The target is ClpS from Helicobacter sp. 11S02629-2, an adapter protein that delivers substrates to the ATP-dependent Clp protease.

Target sequence: MTTNQSEKDEGLLTKNEAQNLKPSLYAVIIFNDNYTTMEFVVNMLMMIFDKDKTEANFIMMHIHTKGEGIGGIYPYDIAEYKLQAARDLAREAKEPLVLEIREVS

The binder is a nanobody of 118 residues.

Starting sequence: QVQLQESGGGLVQAGGSLRLSCAASGTISSLDVIGWYRQAPGKERELVAGINSDGIIGYADSVKSRFTISRDNAKNTVYLQMNSLKPEDTAVYYCAAWEIGPIVKLYWGQGTQVTVSS

Computed backbone of the complex, before any changes:
């Protein structure tokens, strides 16, 4: 999903570094499974990935129908933080949800 | 590679209608999601409407019932019909698309300005 103002949320580089390097962005991928509740996924998207209810429902339905979806796109450090927060939330709720990070081209 | 080009923006009075078009240079049926985003000055870009390859559609609450997203795979085009426009709908509207693979591919159009006067 492309809603995460990735250009605004990117770490800042010096002017010289920016001229020769474009920071990579990373998508947090959420996988469908037969056990995790839809309500948990919507709540996770709102709490951790900062989605409003309508976008969270859209993403949840997309994951359900296509097998995977994007929680958000961020610079690496933010993506890792959100990935771990989502994993912790799922563990506390006893949900077997699987998430990973993929590079955005 | 997919390139996206928006058209249909312009100036319209409150209560009016516009239809935005997003023409794709590649086959849109291979894209996982196509959507419309908007960004008003000084604000963050926000999802307006999205449609996935299975026809699941989502709308932002602020446009629900007034805007309609649709796709024409034969024309490789996605549309946003905007009715009952309000001044708060004024923004640059962007078409965006992505496909999920080992590398996520993200595509943005250049944007089209919509201005709603009171």

The site on the target combines a helical stretch, from T54 to K66, with strand residues that include A27, I29, E68 to I70, I73 and R102 to S105. Both chains are numbered sequentially, so nanobody positions follow no antibody numbering scheme. All structures and binding effects here are predicted by computation, and none is an experimental result. Each round makes replacements in the running best, initially the starting nanobody, and is compared with it.

What happens when the binder's CDR2 takes I56E and Y59L? The design ranks lower. Binder I56 lies against F58, M61 and T65 of the target helix, whereas glutamate reaches only T65, with which it forms a hydrogen bond. Binder N52 also loses its hydrogen bond to T65. Position 59 hardly meets the target either way, so the likelier cost is putting a charge on a greasy patch.

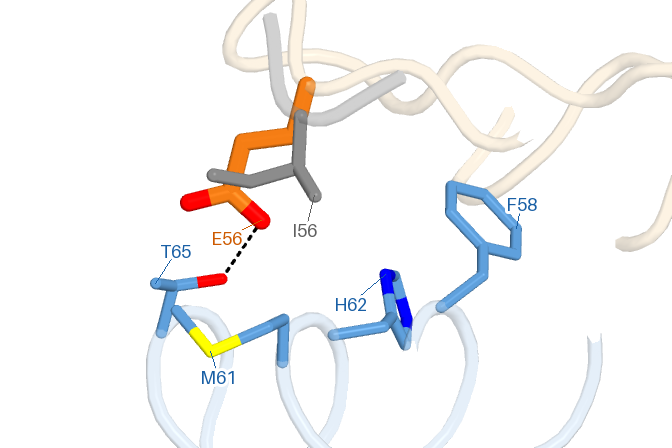
I56E beside target F58, M61, H62 and T65, with the old side chain gray, the new one orange and target residues blue. In every panel, a dashed line is a polar contact in that particular model; some don't hold up in repeat predictions, and the text doesn't count them.

How do G101Q and P102E, neighbours in CDR3, fare? Predicted affinity is lower. Binder position 101 keeps its backbone hydrogen bond to target R102, and the new glutamate only grazes that arginine, forming no salt bridge. Binder I100 even gains contacts, so the interface does not explain the decline. Glycine and proline may help shape the loop.

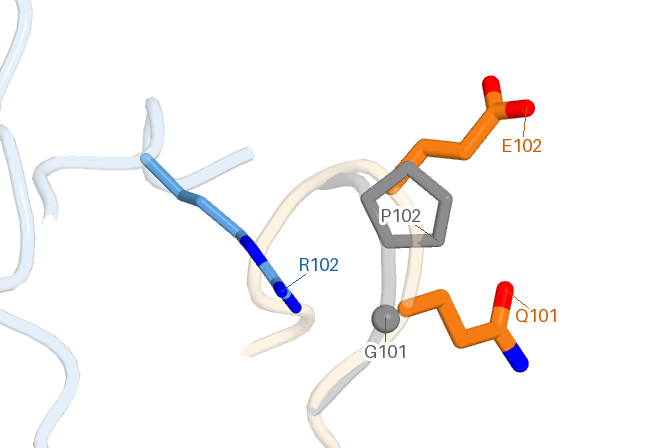
G101Q and P102E with target R102.

What about W98L and V104P, also in CDR3? This is a much poorer predicted binder. Leucine still rests on target I70, as tryptophan did. Binder V104, however, pairs its backbone with target E103 and S105, like an added strand. Proline has no amide hydrogen to donate, and the bond to E103 disappears, which plausibly accounts for much of the loss.

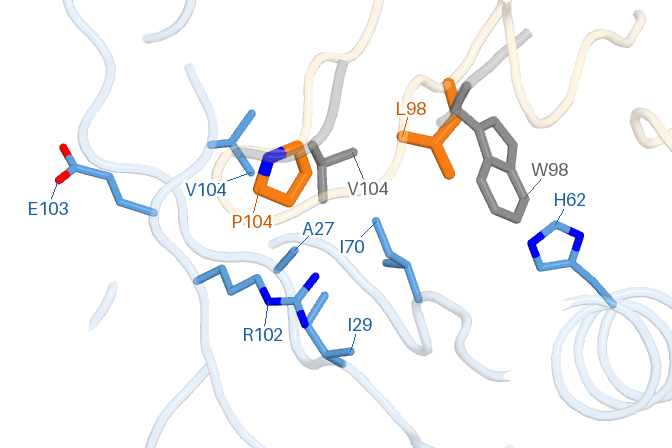
V104P and W98L with target A27, I29, H62, I70 and R102 to V104.

Where does D54S in CDR2, combined with V104F, leave the design? It ranks far lower, and no reliable bound arrangement emerges. Binder D54 had a salt bridge to target K66, while the binder's valine nestled among target A27, I70 and V104. A phenyl ring may be too large for that space, though the two replacements cannot be judged separately.

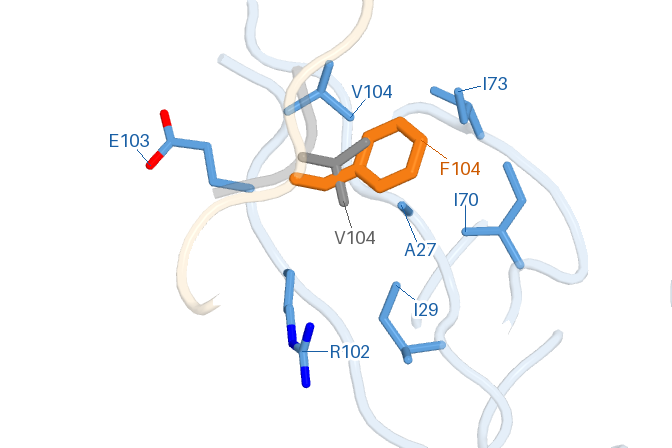
V104F with target A27, I29, I70, I73 and R102 to V104.

Next come S53D and I57N in CDR2: what do they bring? The result is a poorer predicted binder. At binder position 53, a hydrogen bond to target K66 becomes a salt bridge, and position 57 stays at the fringe of target F58. These contacts offer no clear cause, but an exposed salt bridge often gains little, because water already satisfies both charges.

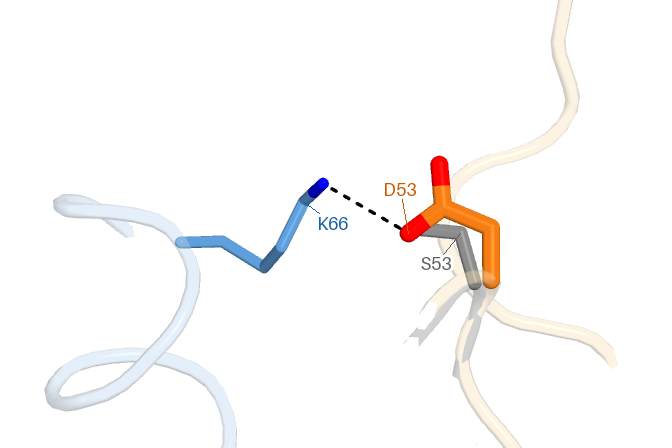
S53D with target K66.

Do I57L and Y59T, both in CDR2, make a difference? Predicted affinity is essentially unchanged, and the starting nanobody remains the running best. Before and after, these binder residues only brush target F58 and T54 respectively. Modest changes at the rim seem to be tolerated.

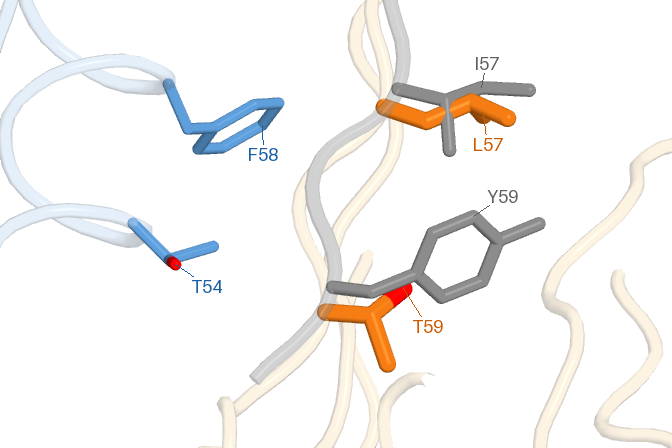
I57L and Y59T with target T54 and F58.

And G58I in CDR2 together with W98I in CDR3? The design ranks higher and becomes the running best, so both replacements carry forward. Where glycine scarcely reached the helix, binder I58 now lies across target T54, E55 and F58. The smaller I98 draws away from target I70, and binder L106 gains a backbone hydrogen bond to target S105. A few helix contacts from binder V33, L47 and N52 are lost. Filling the gap beside the helix is the likeliest benefit, although neither replacement is tested alone.

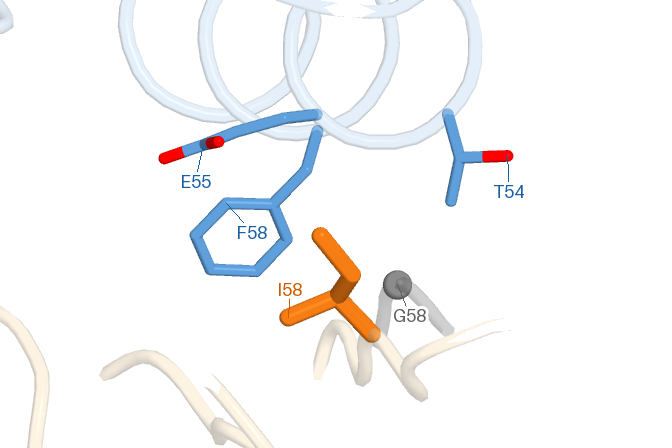
G58I with target T54, E55 and F58.

How does the new running best respond to I56T and V104I? Its predicted affinity falls steeply. Threonine gives up binder I56's packing on target F58 and M61. Nearby, binder N52 loses target H62 and binder D54 loses its salt bridge. The isoleucine at 104 keeps the backbone pairing and adds contacts with target I29 and R102. A loosened hold on the helix may be responsible, but crowding at 104 is also possible.

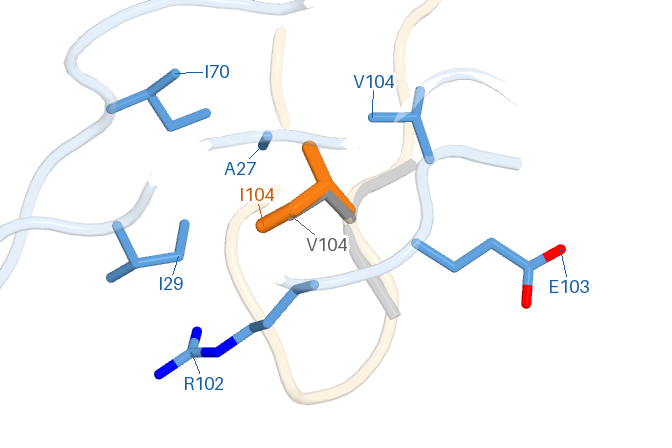
V104I with target A27, I29, I70 and R102 to V104.

What follows from S53H in CDR2 and L106I in CDR3? The design ranks about level, and neither is kept. Histidine leans on target K66 instead of hydrogen bonding to it, and the salt bridge to that lysine passes from binder D54 to D32. Binder I106 touches target V104 but lacks leucine's backbone bond to S105. The gains and losses may simply cancel.

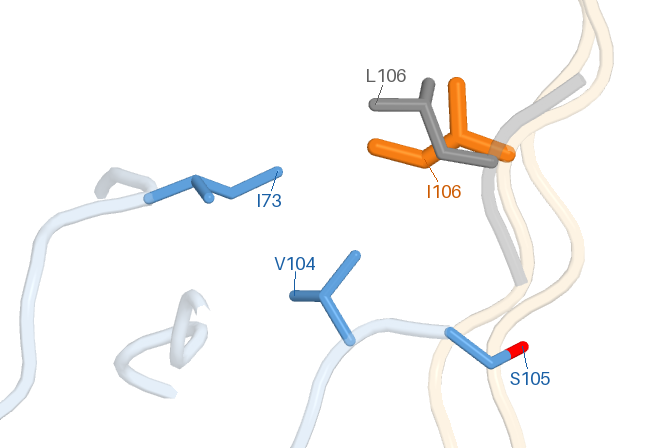
L106I with target I73, V104 and S105.

What is the effect of D54P in CDR2 with G101S in CDR3? This is a poorer predicted binder. Proline sits against target T65 and K66 without aspartate's polar bonds. The backbone bond to target R102 moves from binder position 101 to I100, and binder L106 loses its bond to S105. Both rounds that replace G101 rank lower, hinting that the loop needs glycine's flexibility, though proline could also strain CDR2.

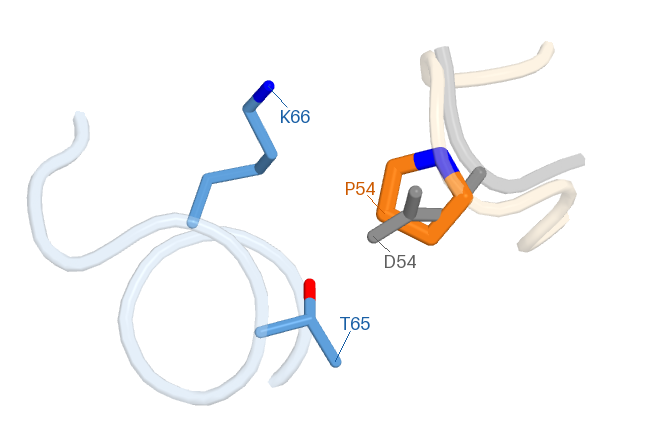
D54P with target T65 and K66.

Suppose CDR2 takes G50S and I58R: what then? The design ranks much lower, with no dependable placement on the target. Binder G50 lay just at the edge of target F58, and binder I58 covered T54, E55 and F58. Arginine might in principle pair with E55, but it is long and charged where a compact nonpolar group had fitted. Serine may add crowding of its own.

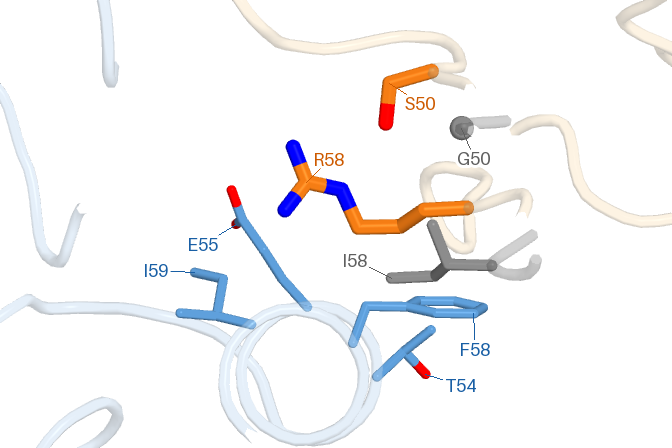
I58R and G50S with target T54, E55, F58 and I59.

How do V33G in CDR1 and I98M in CDR3 turn out? Predicted affinity is far lower. Glycine removes the binder side chain that rested on target F58, while methionine restores contact with target I70. Binder N52 and L106 lose hydrogen bonds to target H62 and S105 respectively. Uncovering part of F58 probably costs more than the methionine can return.

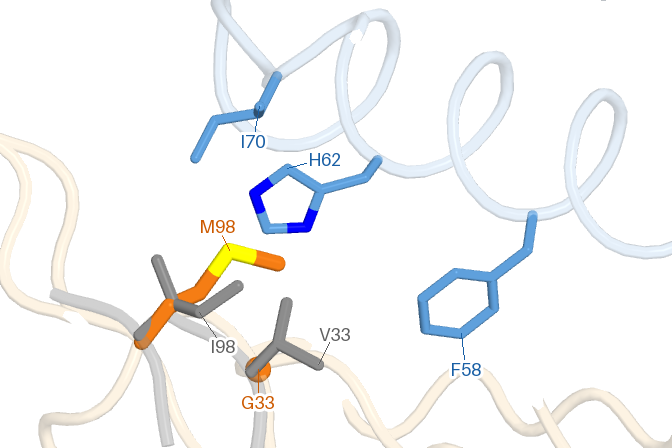
I98M and V33G with target F58, H62 and I70.

What comes of N52R in CDR2 alongside I103L in CDR3? The outcome is a far poorer predicted binder, whose position on the target is uncertain. Binder N52 sat against target H62 and hydrogen bonded to it, and binder I103 touched target S105. Arginine is the more drastic replacement, and may be too long for this spot and repelled by nearby target K66.

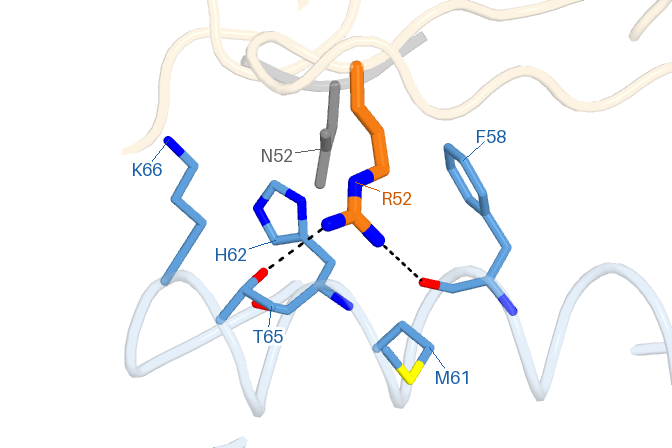
N52R with target F58, M61, H62, T65 and K66.

Where do I57P in CDR2 and P102G in CDR3 lead? The design ranks far lower, and again no trustworthy complex is modelled. The original binder residues only skimmed target F58 and R102, so lost contacts explain little. Adding a proline to one loop and removing one from the other could disturb the backbones that position their neighbours.

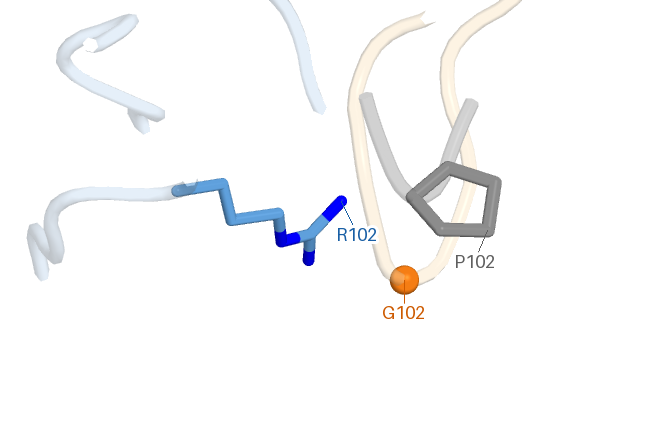
P102G with target R102.

What do S53W in CDR2 and I100Y in CDR3 do? Predicted affinity drops sharply. Tryptophan replaces the hydrogen bond to target K66 with packing. Tyrosine covers target E68 to I70 and hydrogen bonds to H62 and the I70 backbone. Meanwhile, binder V104 loses touch with target A27, and the K66 salt bridge switches from binder D54 to D32. The large rings may win their contacts by unseating others.

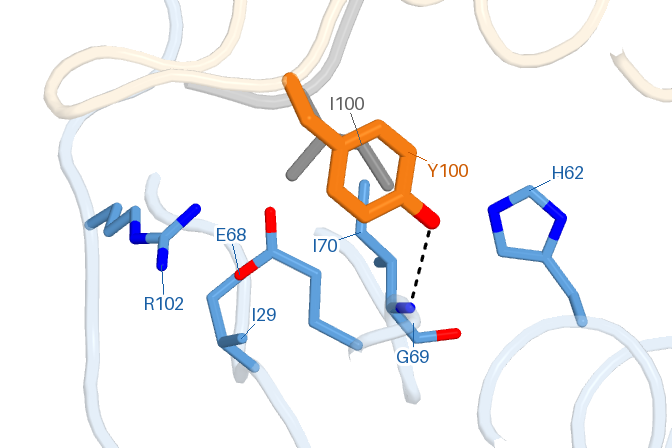
I100Y with target I29, H62, E68 to I70 and R102.

How about D32Y in CDR1 with S53M in CDR2? This design is a much poorer predicted binder. Binder D32 was almost clear of the target, while tyrosine reaches H62, G69 and I70 and bonds to the I70 backbone. Methionine trades serine's hydrogen bond for packing on target H62 and K66. The nanobody shifts, separating binder V33 from target F58, N52 from H62, and V104 from I70. The added bulk appears to lever it out of place.

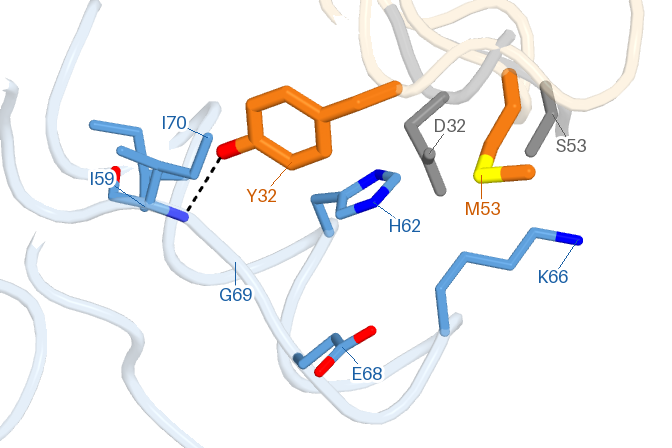
D32Y and S53M with target I59, H62, K66 and E68 to I70.

What happens with N52D and D54A in CDR2? Predicted affinity is higher, and both replacements enter the running best. Binder D52 keeps the hydrogen bond and packing with target H62 and now touches F58 too. Alanine gives up the bond to target T65 and the salt bridge to K66, so these are dispensable here. The loop's negative charge may be better placed next to the histidine, though either replacement could supply the gain.

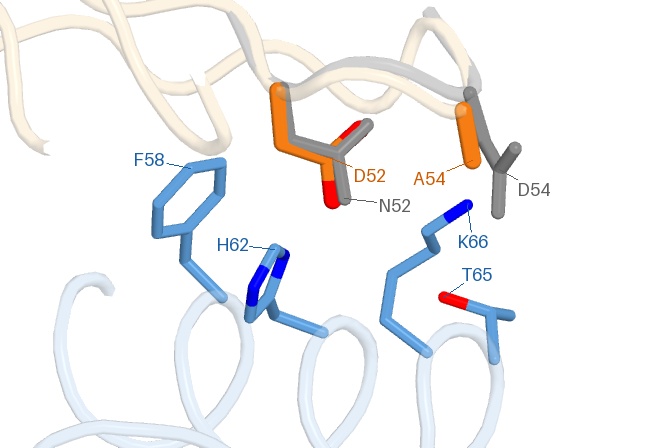
N52D and D54A with target F58, H62, T65 and K66.

And if CDR2 now takes G50S and D52S? The design ranks much lower. Binder S52 still meets target F58 but no longer reaches H62, and binder L106 loses contact with target I73. Serine at 50 adds no real contact. Losing the histidine is a plausible cause, but G50S appears in both this and an earlier steep decline and may share the blame.

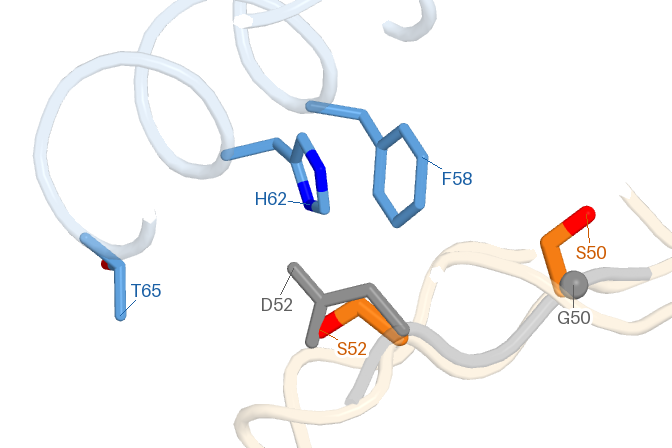
D52S and G50S with target F58, H62 and T65.

The best design overall carries N52D, D54A, G58I and W98I. It ranks far higher than the starting nanobody, and its interface is predicted with confidence.

Final sequence: QVQLQESGGGLVQAGGSLRLSCAASGTISSLDVIGWYRQAPGKERELVAGIDSAGIIIYADSVKSRFTISRDNAKNTVYLQMNSLKPEDTAVYYCAAIEIGPIVKLYWGQGTQVTVSS

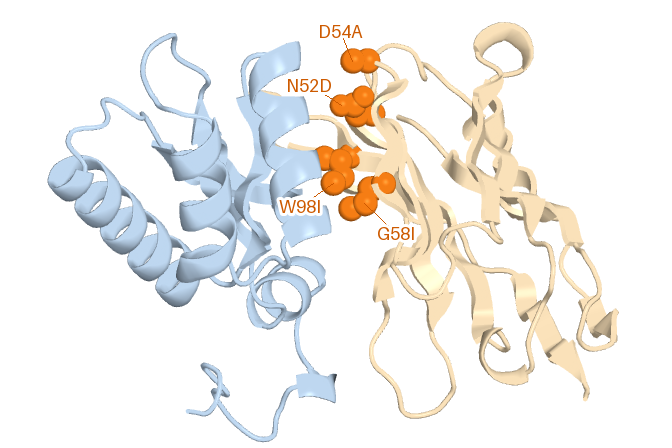
The final complex, with the target pale blue, the binder pale orange and side chains that differ from the start as orange spheres.

For this target, the predictions favor a binder that holds both the helix and the neighbouring strands. On the helix, they favor medium-sized nonpolar side chains around target F58, supplied by binder V33, I56 and I58. Binder position 52 seems to need a short polar side chain that still reaches target H62, with aspartate in the best design. A salt bridge to target K66 appears optional.

On the strands, the predictions favor binder I100 against target E68 to I70, and a compact valine at binder 104 among target A27, I70 and V104. Backbone hydrogen bonds run from binder G101 to target R102, from binder V104 to target E103 and S105, and from binder L106 to target S105.

Because replacements come in pairs, the cautions are inferences. The predictions argue against charged or polar residues at binder 56 and 58, bulky aromatics at 32, 53 and 100, and substitutes for V33 or V104. They also favor keeping G50, G101 and P102 and leaving proline out of CDR2. Extra contacts seem to help only when the existing hold on helix and strands survives.